# Fitting an antibody to a mycobacterial CdiI protein

The target is a protein from the Mycobacteriaceae that contains a CdiI immunity protein domain. The site in question spans helices and neighbouring loops, where aromatic rings and methionines lie among charged side chains.

Target sequence: MTLGDDFSLSDAIALYLKRYPGKNDEEFNAQYGSASDSALAGVKSILREAMQIEPDWDRLSLNEAGDYVESVIHDRYPDLNAKALEAIGNYYTFLMR

The binder is an antibody Fv, with a heavy (VH) and a light (VL) variable domain.

Starting design: VH: QVQLVQSGAEVKKPGSSVKVSCKASGYTFSNSIYSWVRQAPGQGLEWMGRINGYDGTTNYAQKFQGRVTITADKSTSTAYMELSSLRSEDTAVYYCARIDLGGLDGSVLDYWGQGTTVTVSS VL: QSVLTQPPSASGTPGQRVTISCSGSSSNIGDYDVNWYQQLPGTAPKLLIYDAFLDPRGVPDRFSGSKSGTSASLAISGLQSEDEADYYCAALDGSSLTIVFGGGIKLTVL

Predicted complex (target, then binder):
């Protein structure tokens, strides 16, 4: 996904989640400067969407649910790269553990 | 519309146990995490523990470890909190609340039950 | 004992702006978002403020939250008599993955 604020959404997701479950606010803000609010808005929007996906828990383990969430997010956002999708999946599985 | 409806008020003797129920509706029970929070008369909010709706995994505050048991029944969309070895200082309103997973760090309690008053007296 | 520290009370007059504070540590407010709850007498707490990217739940625009370092603030502009309530801050504590609350602050509208 290409955003109108001159940043890669995949790179923003990976950077925001670099130290997860800890925050990476200082490095993120240093990277994006005046675009930090816009970049963070994009990242948070996708993470919120990911956490509202409802896997079939009768069939799926936690890790399989994470993979399912990655596939659904990829279908909705085809331009996201593998590193960003993996970060989203790890984010999901950590919160649902 | 999300609702959490709790069981009714209880009066208990010291040394006994109480089990409070929290029935969820308006969303998929197993795709959520539920917290229990209590509030003694005139006091603040105190987080007790949580349960993952999908597999029943629990996490308890240190203060309640050993006395609290949180369970879930997916077939009835109901979470339960049981507190044992009751004392007078356990007199409180007990709330269940849903963790809003759209809140990025899992700390947002977006829907609360109406509360269950538990009175512990001789 | 609350993990997060709030003053026990605050007051203001209608139309005033008041600010309610909350103090924590690097393991909670320092690393995680702060949420605010309003509790009217005899009712369950109600979520007021969470991350700006969450859907609003009928909370008036005159409520706003901020944080700096290990401290957070809830600001209420245009104070109204119905704002008289107890206010709690809360955050995740990352060392234990538990939710920690402030002790609550009673706001009186004079």
């Amino acid at each position: 996904m290409t955003l109108g604020d001159d940043f890669s959404l995949s790179d923003a997701i990976a950077l925001y989640l670099k130290r997860y479950p800890g925050k990476n606010d200082e490095e993120f803000n240093a990277q994006y400067g005046s675009a930090s609010d816009s970049a963070l808005a994009g990242v948070k929007s996708i993470l919120r969407e990911a956490m509202q996906i409802e896997p079939d828990w009768d069939r799926l383990s936690l890790n399989e649910a994470g993979d399912y969430v990655e596939s659904v997010i990829h279908d909705r956002y085809p331009d996201l790269n593998a590193k960003a999708l993996e970060a989203i999946g790890n984010y999901y599985t950590f919160l649902m553990r | 519309q999300v609702q959490l409806v709790q069981s009714g008020a209880e009066v208990k003797k010291p040394g006994s146990s109480v089990k409070v129920s929290c029935k969820a509706s308006g969303y998929t029970f197993s795709n959520s995490i539920y917290s229990w929070v209590r509030q003694a008369p005139g006091q603040g909010l105190e987080w007790m523990g949580r349960i993952n709706g999908y597999d029943g995994t629990t996490n308890y505050a240190q203060k309640f470890q050993g006395r609290v048991t949180i369970t879930a029944d997916k077939s009835t969309s109901t979470a339960y909190m049981e507190l044992s070895s009751l004392r007078s200082e356990d007199t409180a309103v007990y709330y269940c609340a849903r963790i809003d997973l759209g809140g990025l760090d899992g700390s947002v309690l977006d829907y609360w039950g109406q509360g269950t008053t538990v009175t512990v007296s001789s | 004992q609350s993990v997060l520290t709030q003053p026990p009370s605050a007051s203001g007059t209608p139309g005033q702006r008041v600010t309610i504070s909350c103090s924590g540590s690097s393991s909670n407010i320092g690393d995680y978002d702060v949420n605010w709850y309003q509790q009217l007498p005899g009712t369950a707490p109600k979520l007021l403020i969470y991350d700006a990217f969450l859907d609003p739940r009928g909370v008036p625009d005159r409520f706003s939250g901020s944080k700096s370092g290990t401290s957070a603030s809830l600001a209420i502009s245009g104070l109204q008599s119905e704002d008289e309530a107890d206010y709690y801050c809360a955050a995740l504590d990352g060392s234990s993955l538990t939710i920690v609350f402030g002790g609550g602050i009673k706001l009186t509208v004079l």

Residues are numbered sequentially along each chain, not by an antibody scheme. All structures here are computed, and the effect of each edit is inferred from the predicted interface rather than measured.

In the starting model, VH lies against the target's Met51, Glu54, Trp57 and Met96, while VL meets its Lys23, Leu40 and Lys44. Each mutant is built from the best design so far, the incumbent, and compared with it.

## 1. What happens when leucine replaces VL Phe53?

VL F53L is predicted to be neutral. The original ring, in CDR-L2, rests against the target's Leu40 and Lys44. Leucine, smaller but still hydrophobic, keeps only the Leu40 contact, so the ring's contact with Lys44 seems to be worth little. The starting design remains the incumbent.

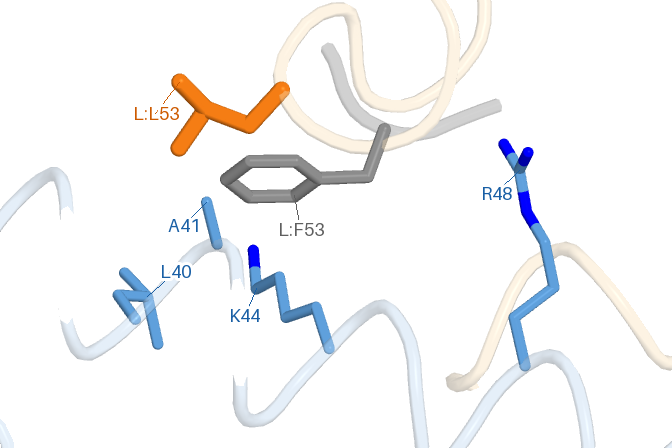
VL F53L, with the old side chain in gray, the new one in orange, and target residues Leu40, Ala41, Lys44 and Arg48 in blue. Dashes in these pictures mark polar contacts in a single prediction; a bond that most other predictions lack is treated as absent in the text.

## 2. How does a polar side chain fare there?

VL F53N ranks about level with the incumbent and is not kept. Asparagine gives up the contacts with target Leu40 and Lys44 and finds no lasting partner.

Elsewhere, VH Asn31 takes over from VH Thr28 in hydrogen bonding to target Glu54. Target Arg48 gains a hydrogen bond with the VH Gly102 backbone and a contact with VH Leu104. These shifts may offset a small loss, or the ring may simply be dispensable.

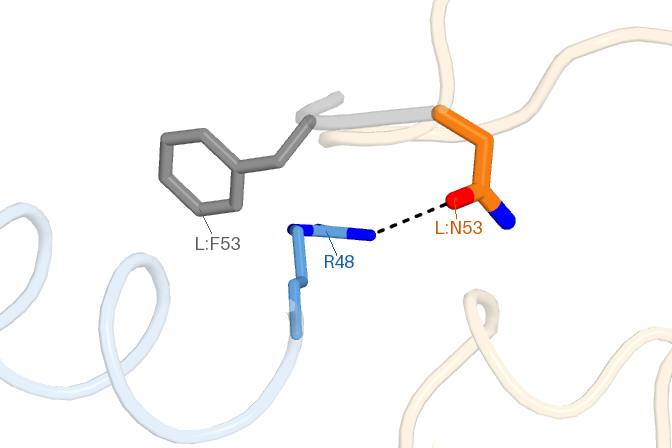
VL F53N with target Arg48, the old binder overlaid on the new pose.

## 3. What does methionine do in CDR-L3?

VL L97M is expected to leave affinity essentially unchanged. VL Leu97 only grazes the target's Phe94 and Arg97, whereas the longer, flexible methionine settles against Phe94. Methionine is a natural partner for an aromatic ring, but the closer contact brings no evident advantage, and leucine stays.

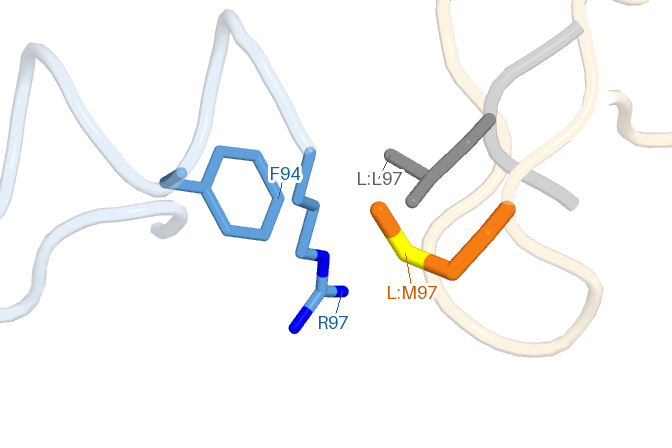
VL L97M beside target Phe94 and Arg97.

## 4. Does the length of the acid at VH 100 matter?

The ranking hardly moves with VH D100E. Neither aspartate nor glutamate at this CDR-H3 position engages the target consistently. The edit preserves the charge and adds just one methylene, which probably explains the indifference. The incumbent stands.

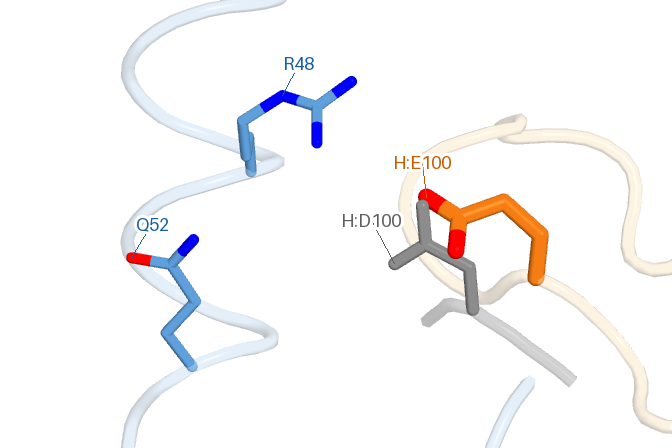
VH D100E, shown with target Arg48 and Gln52.

## 5. What comes of adding a lysine and removing an aspartate?

Together, VH G102K and VL D31G are predicted to diminish binding. In the incumbent, VH Gly102 in CDR-H3 brushes the target's Arg48 and Met51, and VL Asp31 in CDR-L1 just reaches its Lys23. The mutant cannot be placed reliably on the target, so its contacts are unknown.

Both edits make the binder more positive near positive target residues. Poorer charge matching is therefore plausible, but neither edit can be singled out, and both are dropped.

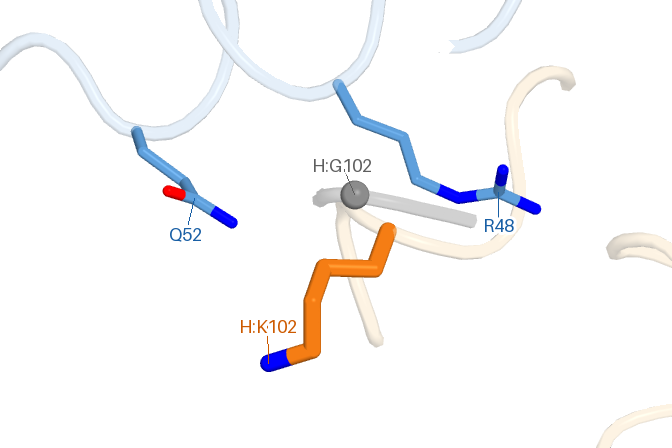
VH G102K with target Arg48 and Gln52.

## 6. How does tyrosine compare at VL 53?

VL F53Y is predicted to have little effect on binding. Although it only adds a hydroxyl, the ring no longer stays against target Leu40 and Lys44, and VH Thr28 loses its hydrogen bond to target Glu54. Aliphatic, polar and aromatic replacements have now ranked alike, suggesting a tolerant position. The incumbent keeps its phenylalanine.

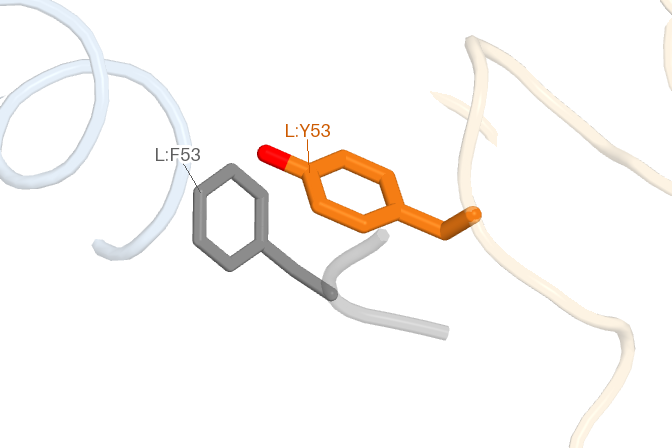
VL F53Y, with the old binder overlaid on the new pose and no target residue near enough to draw.

## 7. What if a charge reversal accompanies glutamine at VL 53?

The mutant carrying VL D33K and VL F53Q ranks far lower and is discarded. Before the edits, VL Asp33 in CDR-L1 forms a salt bridge with target Lys23, and VL Phe53 leans on target Leu40 and Lys44. Afterwards, the modelled arrangement is too uncertain to read.

The reversal is the likelier culprit, since it would turn attraction into repulsion and VL 53 has been forgiving. That remains an inference, because neither edit is tested alone.

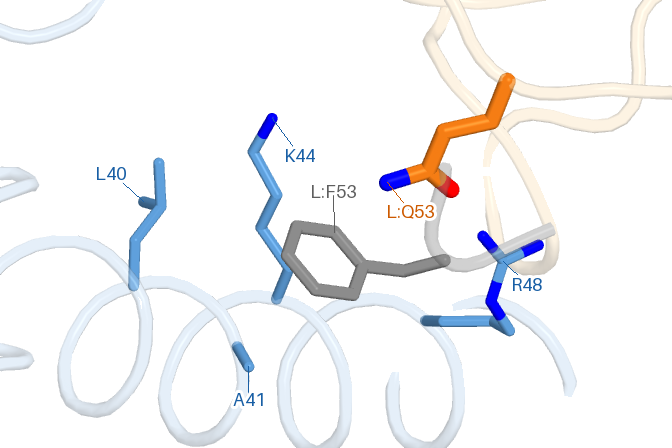
VL F53Q with target Leu40, Ala41, Lys44 and Arg48, the mutant overlaid on the earlier design's pose.

## 8. How do asparagine at VH 102 and leucine at VL 53 combine?

VH G102N with VL F53L is predicted to boost binding, and this mutant becomes the incumbent. VH Asn102 makes only glancing contact with target Arg48, where glycine skimmed both Arg48 and Met51. VL Leu53 rests on target Lys44 but not Leu40.

The new contacts appear elsewhere. VH Ile33 meets target Met96, VL Tyr32 meets target Pro21, and the backbones of VL Asp31 and target Lys23 form a hydrogen bond. Meanwhile, VH Leu104 leaves target Leu47.

Since F53L alone is predicted to be neutral, G102N seems to matter, either by itself or in combination. Replacing a flexible glycine may reshape CDR-H3 and reseat the antibody.

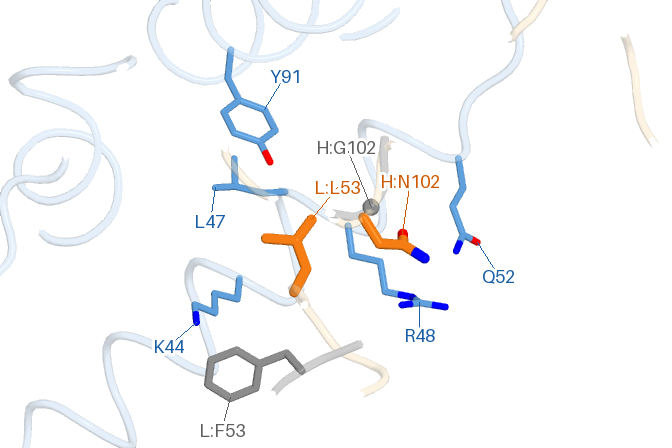
VL F53L and VH G102N with target Lys44, Leu47, Arg48, Gln52 and Tyr91, the old binder overlaid on the new pose.

## 9. What does an aromatic ring do at VH 33?

VH I33Y is predicted to be strongly deleterious. The isoleucine, in CDR-H1, makes a hydrophobic contact with target Met96, and with tyrosine the model finds no trustworthy binding arrangement. A long, rigid ring may not fit where the compact branched chain does. Isoleucine is retained.

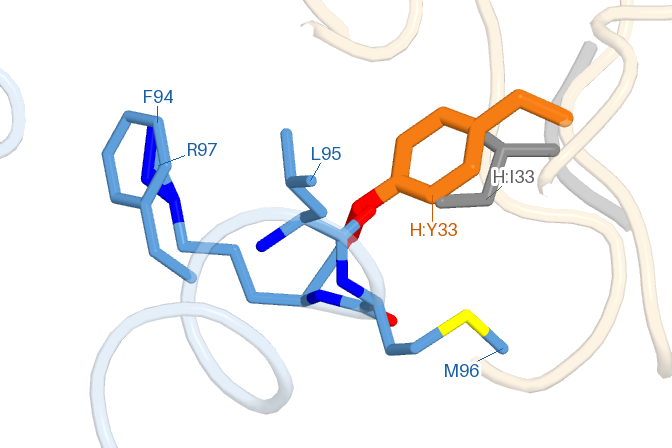
VH I33Y next to target Phe94, Leu95, Met96 and Arg97.

## 10. How does threonine compare with VH Asn31?

VH N31T ranks lower than the incumbent and is set aside. This CDR-H1 asparagine hydrogen bonds to target Trp57, whereas threonine merely skims target Glu54. Threonine can form hydrogen bonds too, but it may lack the reach needed here. A new contact between VL Leu54 and target Lys44 does not make up the difference.

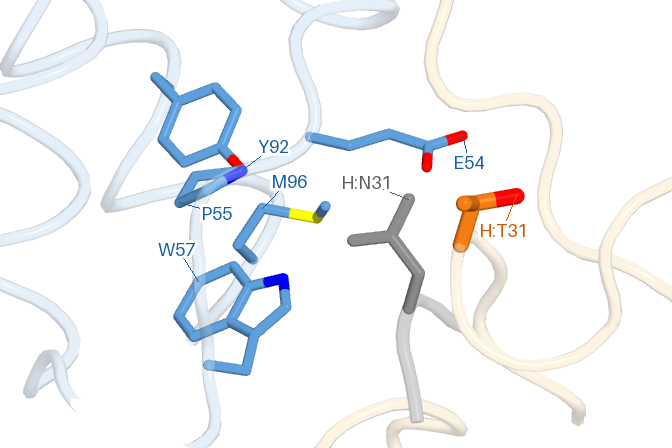
VH N31T with target Glu54, Pro55, Trp57, Tyr92 and Met96.

## 11. Are arginine and lysine interchangeable at VH 50?

Apparently not: VH R50K is expected to reduce affinity. VH Arg50, in CDR-H2, hydrogen bonds to the backbone of target Arg97, even though this brings two positive side chains close together. Lysine scarcely reaches that residue, and the hydrogen bonds to it from VH Asn52 and the VL Leu97 backbone also disappear.

Because the charge is unchanged, arginine's reach and hydrogen-bonding geometry are probably what count. The edit is not kept.

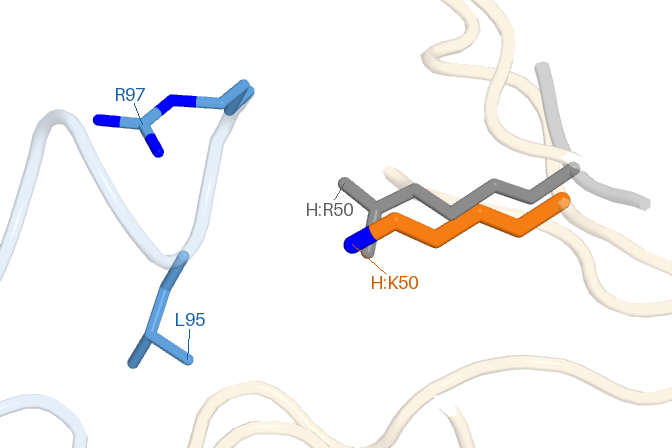
VH R50K near target Leu95 and Arg97.

## 12. What about proline at VH 50 with threonine at VL 33?

Combining VH R50P and VL D33T lowers the ranking, so the incumbent stays. Proline trades the hydrogen bond to target Arg97 for a faint contact, and threonine does the same with the salt bridge to target Lys23.

Also lost are the hydrogen bond from VH Tyr54 to the target's Met96 backbone, the contact of VH Leu104 with target Tyr91, and the salt bridge from VL Asp51 to target Lys44. VH Asn52 gains a contact with target Met96, and VL Leu92 with target Pro21. The polar losses seem to outweigh these gains, though each edit's share is unknown.

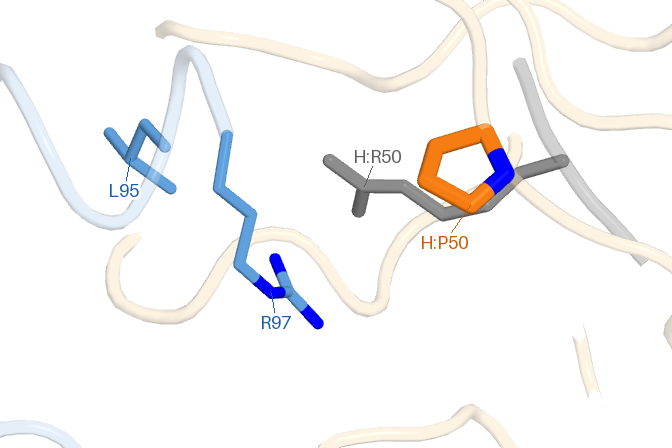
VH R50P with target Leu95 and Arg97.

## 13. What happens when VH Leu104 turns polar?

VH L104Q is expected to enhance affinity and is carried forward. In the incumbent, this CDR-H3 leucine nestles against target Tyr16 and Tyr91, while its backbone hydrogen bonds to target Tyr20. Glutamine gives up Tyr91, keeps the other contacts and adds a hydrogen bond to Tyr16.

Tyrosine offers both a ring and a hydroxyl. Glutamine can lie against one and bond with the other, which may be why it suits this spot.

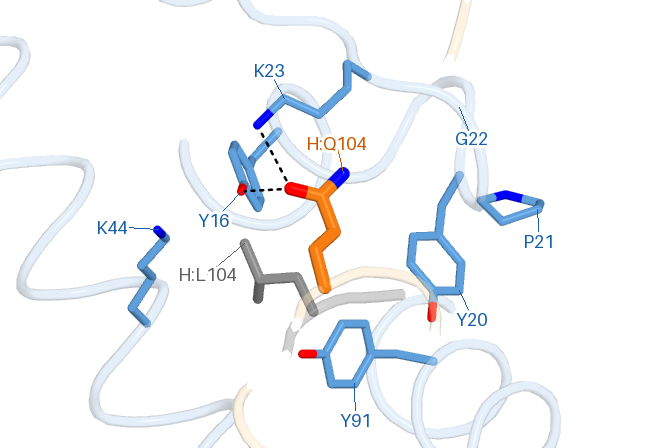
VH L104Q among target residues including Tyr16, Tyr20, Lys23 and Tyr91.

## 14. How do smaller side chains fare at VH 29 and VH 102?

VH F29L plus VH N102S is predicted to diminish binding sharply, and neither edit is kept. At VH 29, in CDR-H1, neither phenylalanine nor leucine holds a contact with the target. VH Ser102 sits more snugly against target Arg48 than asparagine does, while VL Asp33 loses its close packing with target Lys23.

These contacts do not explain so large a drop. A phenylalanine at VH 29 often supports CDR-H1 from within, so loop shape may suffer, but the two edits cannot be separated.

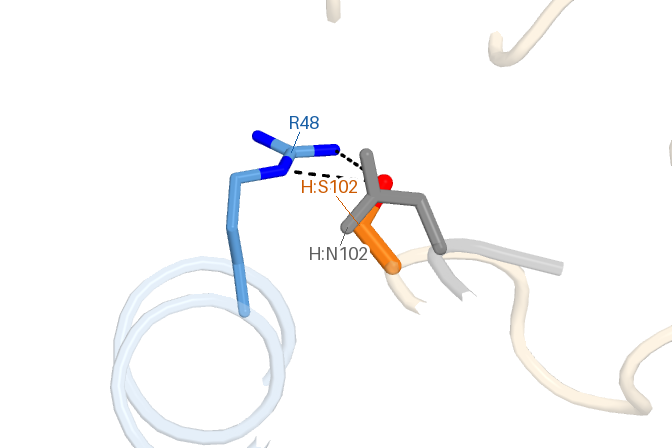
VH N102S beside target Arg48.

## 15. What does proline do at VH 52?

VH N52P is predicted to be beneficial, making this mutant the incumbent. The CDR-H2 asparagine hydrogen bonds to the backbone of target Met96. Proline forfeits that bond and only lightly contacts target Met96 and Arg97, while VH Asn31 gains a hydrogen bond to target Glu54.

The local contacts do not account for the improvement. Proline may stiffen the loop in a shape that helps its neighbours engage.

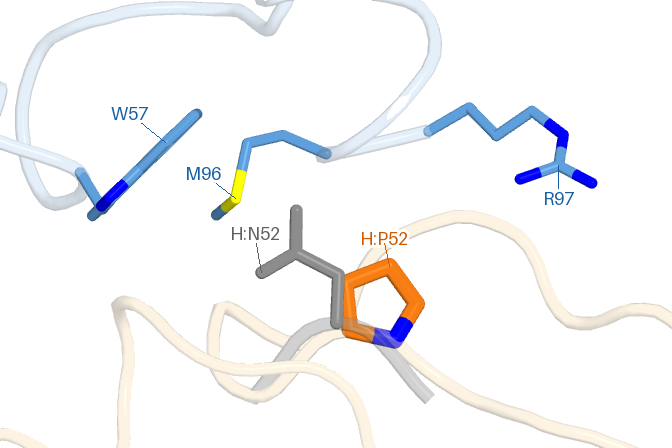
VH N52P with target Trp57, Met96 and Arg97.

## What does this target want from a binder?

The best design overall carries VH N52P, G102N and L104Q together with VL F53L, and it ranks far higher than the start.

Final design: VH: QVQLVQSGAEVKKPGSSVKVSCKASGYTFSNSIYSWVRQAPGQGLEWMGRIPGYDGTTNYAQKFQGRVTITADKSTSTAYMELSSLRSEDTAVYYCARIDLNGQDGSVLDYWGQGTTVTVSS VL: QSVLTQPPSASGTPGQRVTISCSGSSSNIGDYDVNWYQQLPGTAPKLLIYDALLDPRGVPDRFSGSKSGTSASLAISGLQSEDEADYYCAALDGSSLTIVFGGGIKLTVL

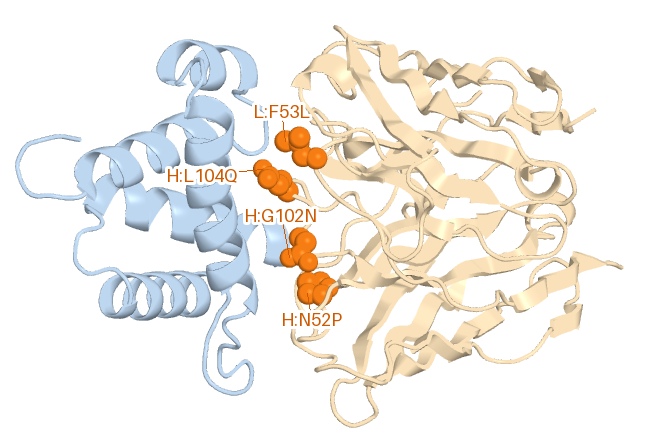
The final complex, with the target in pale blue, the binder in pale orange and the side chains that differ from the start as orange spheres.

In this confidently modelled interface, VH Ile33, Tyr54 and Leu101 gather around target Met96, with VH Tyr54 also covering target Trp57 and VH Leu101 reaching target Met51. Alongside, VH Thr28 and Asn31 hydrogen bond to target Glu54, and the framework residue VH Lys74 pairs with target Asp58. The predictions favor a compact hydrophobic side chain at VH 33 and an amide at VH 31 that can also bond to target Trp57.

Near target Arg97, which VL Leu97 also contacts, they favor arginine at VH 50 and proline at VH 52. In CDR-H3, they prefer glutamine at VH 104, facing target Tyr16, and asparagine at VH 102, at least alongside VL Leu53.

The target's Lys23 and Lys44 appear to call for acidic partners. VL Asp33 forms a salt bridge with the first and VL Asp51 with both, while VL Asp31 and Tyr32 hold the target loop from Pro21 to Lys23. Mutants lacking VL Asp31 or Asp33 all rank lower, though each carries a second edit.

The predictions leave some freedom at VL 53, VL 97 and VH 100. They argue against a bulky ring at VH 33, shorter side chains at VH 31 or VH 50, and the pairing of VH F29L with N102S. More tentatively, they disfavor new positive charge facing the target's Lys23 or Arg48.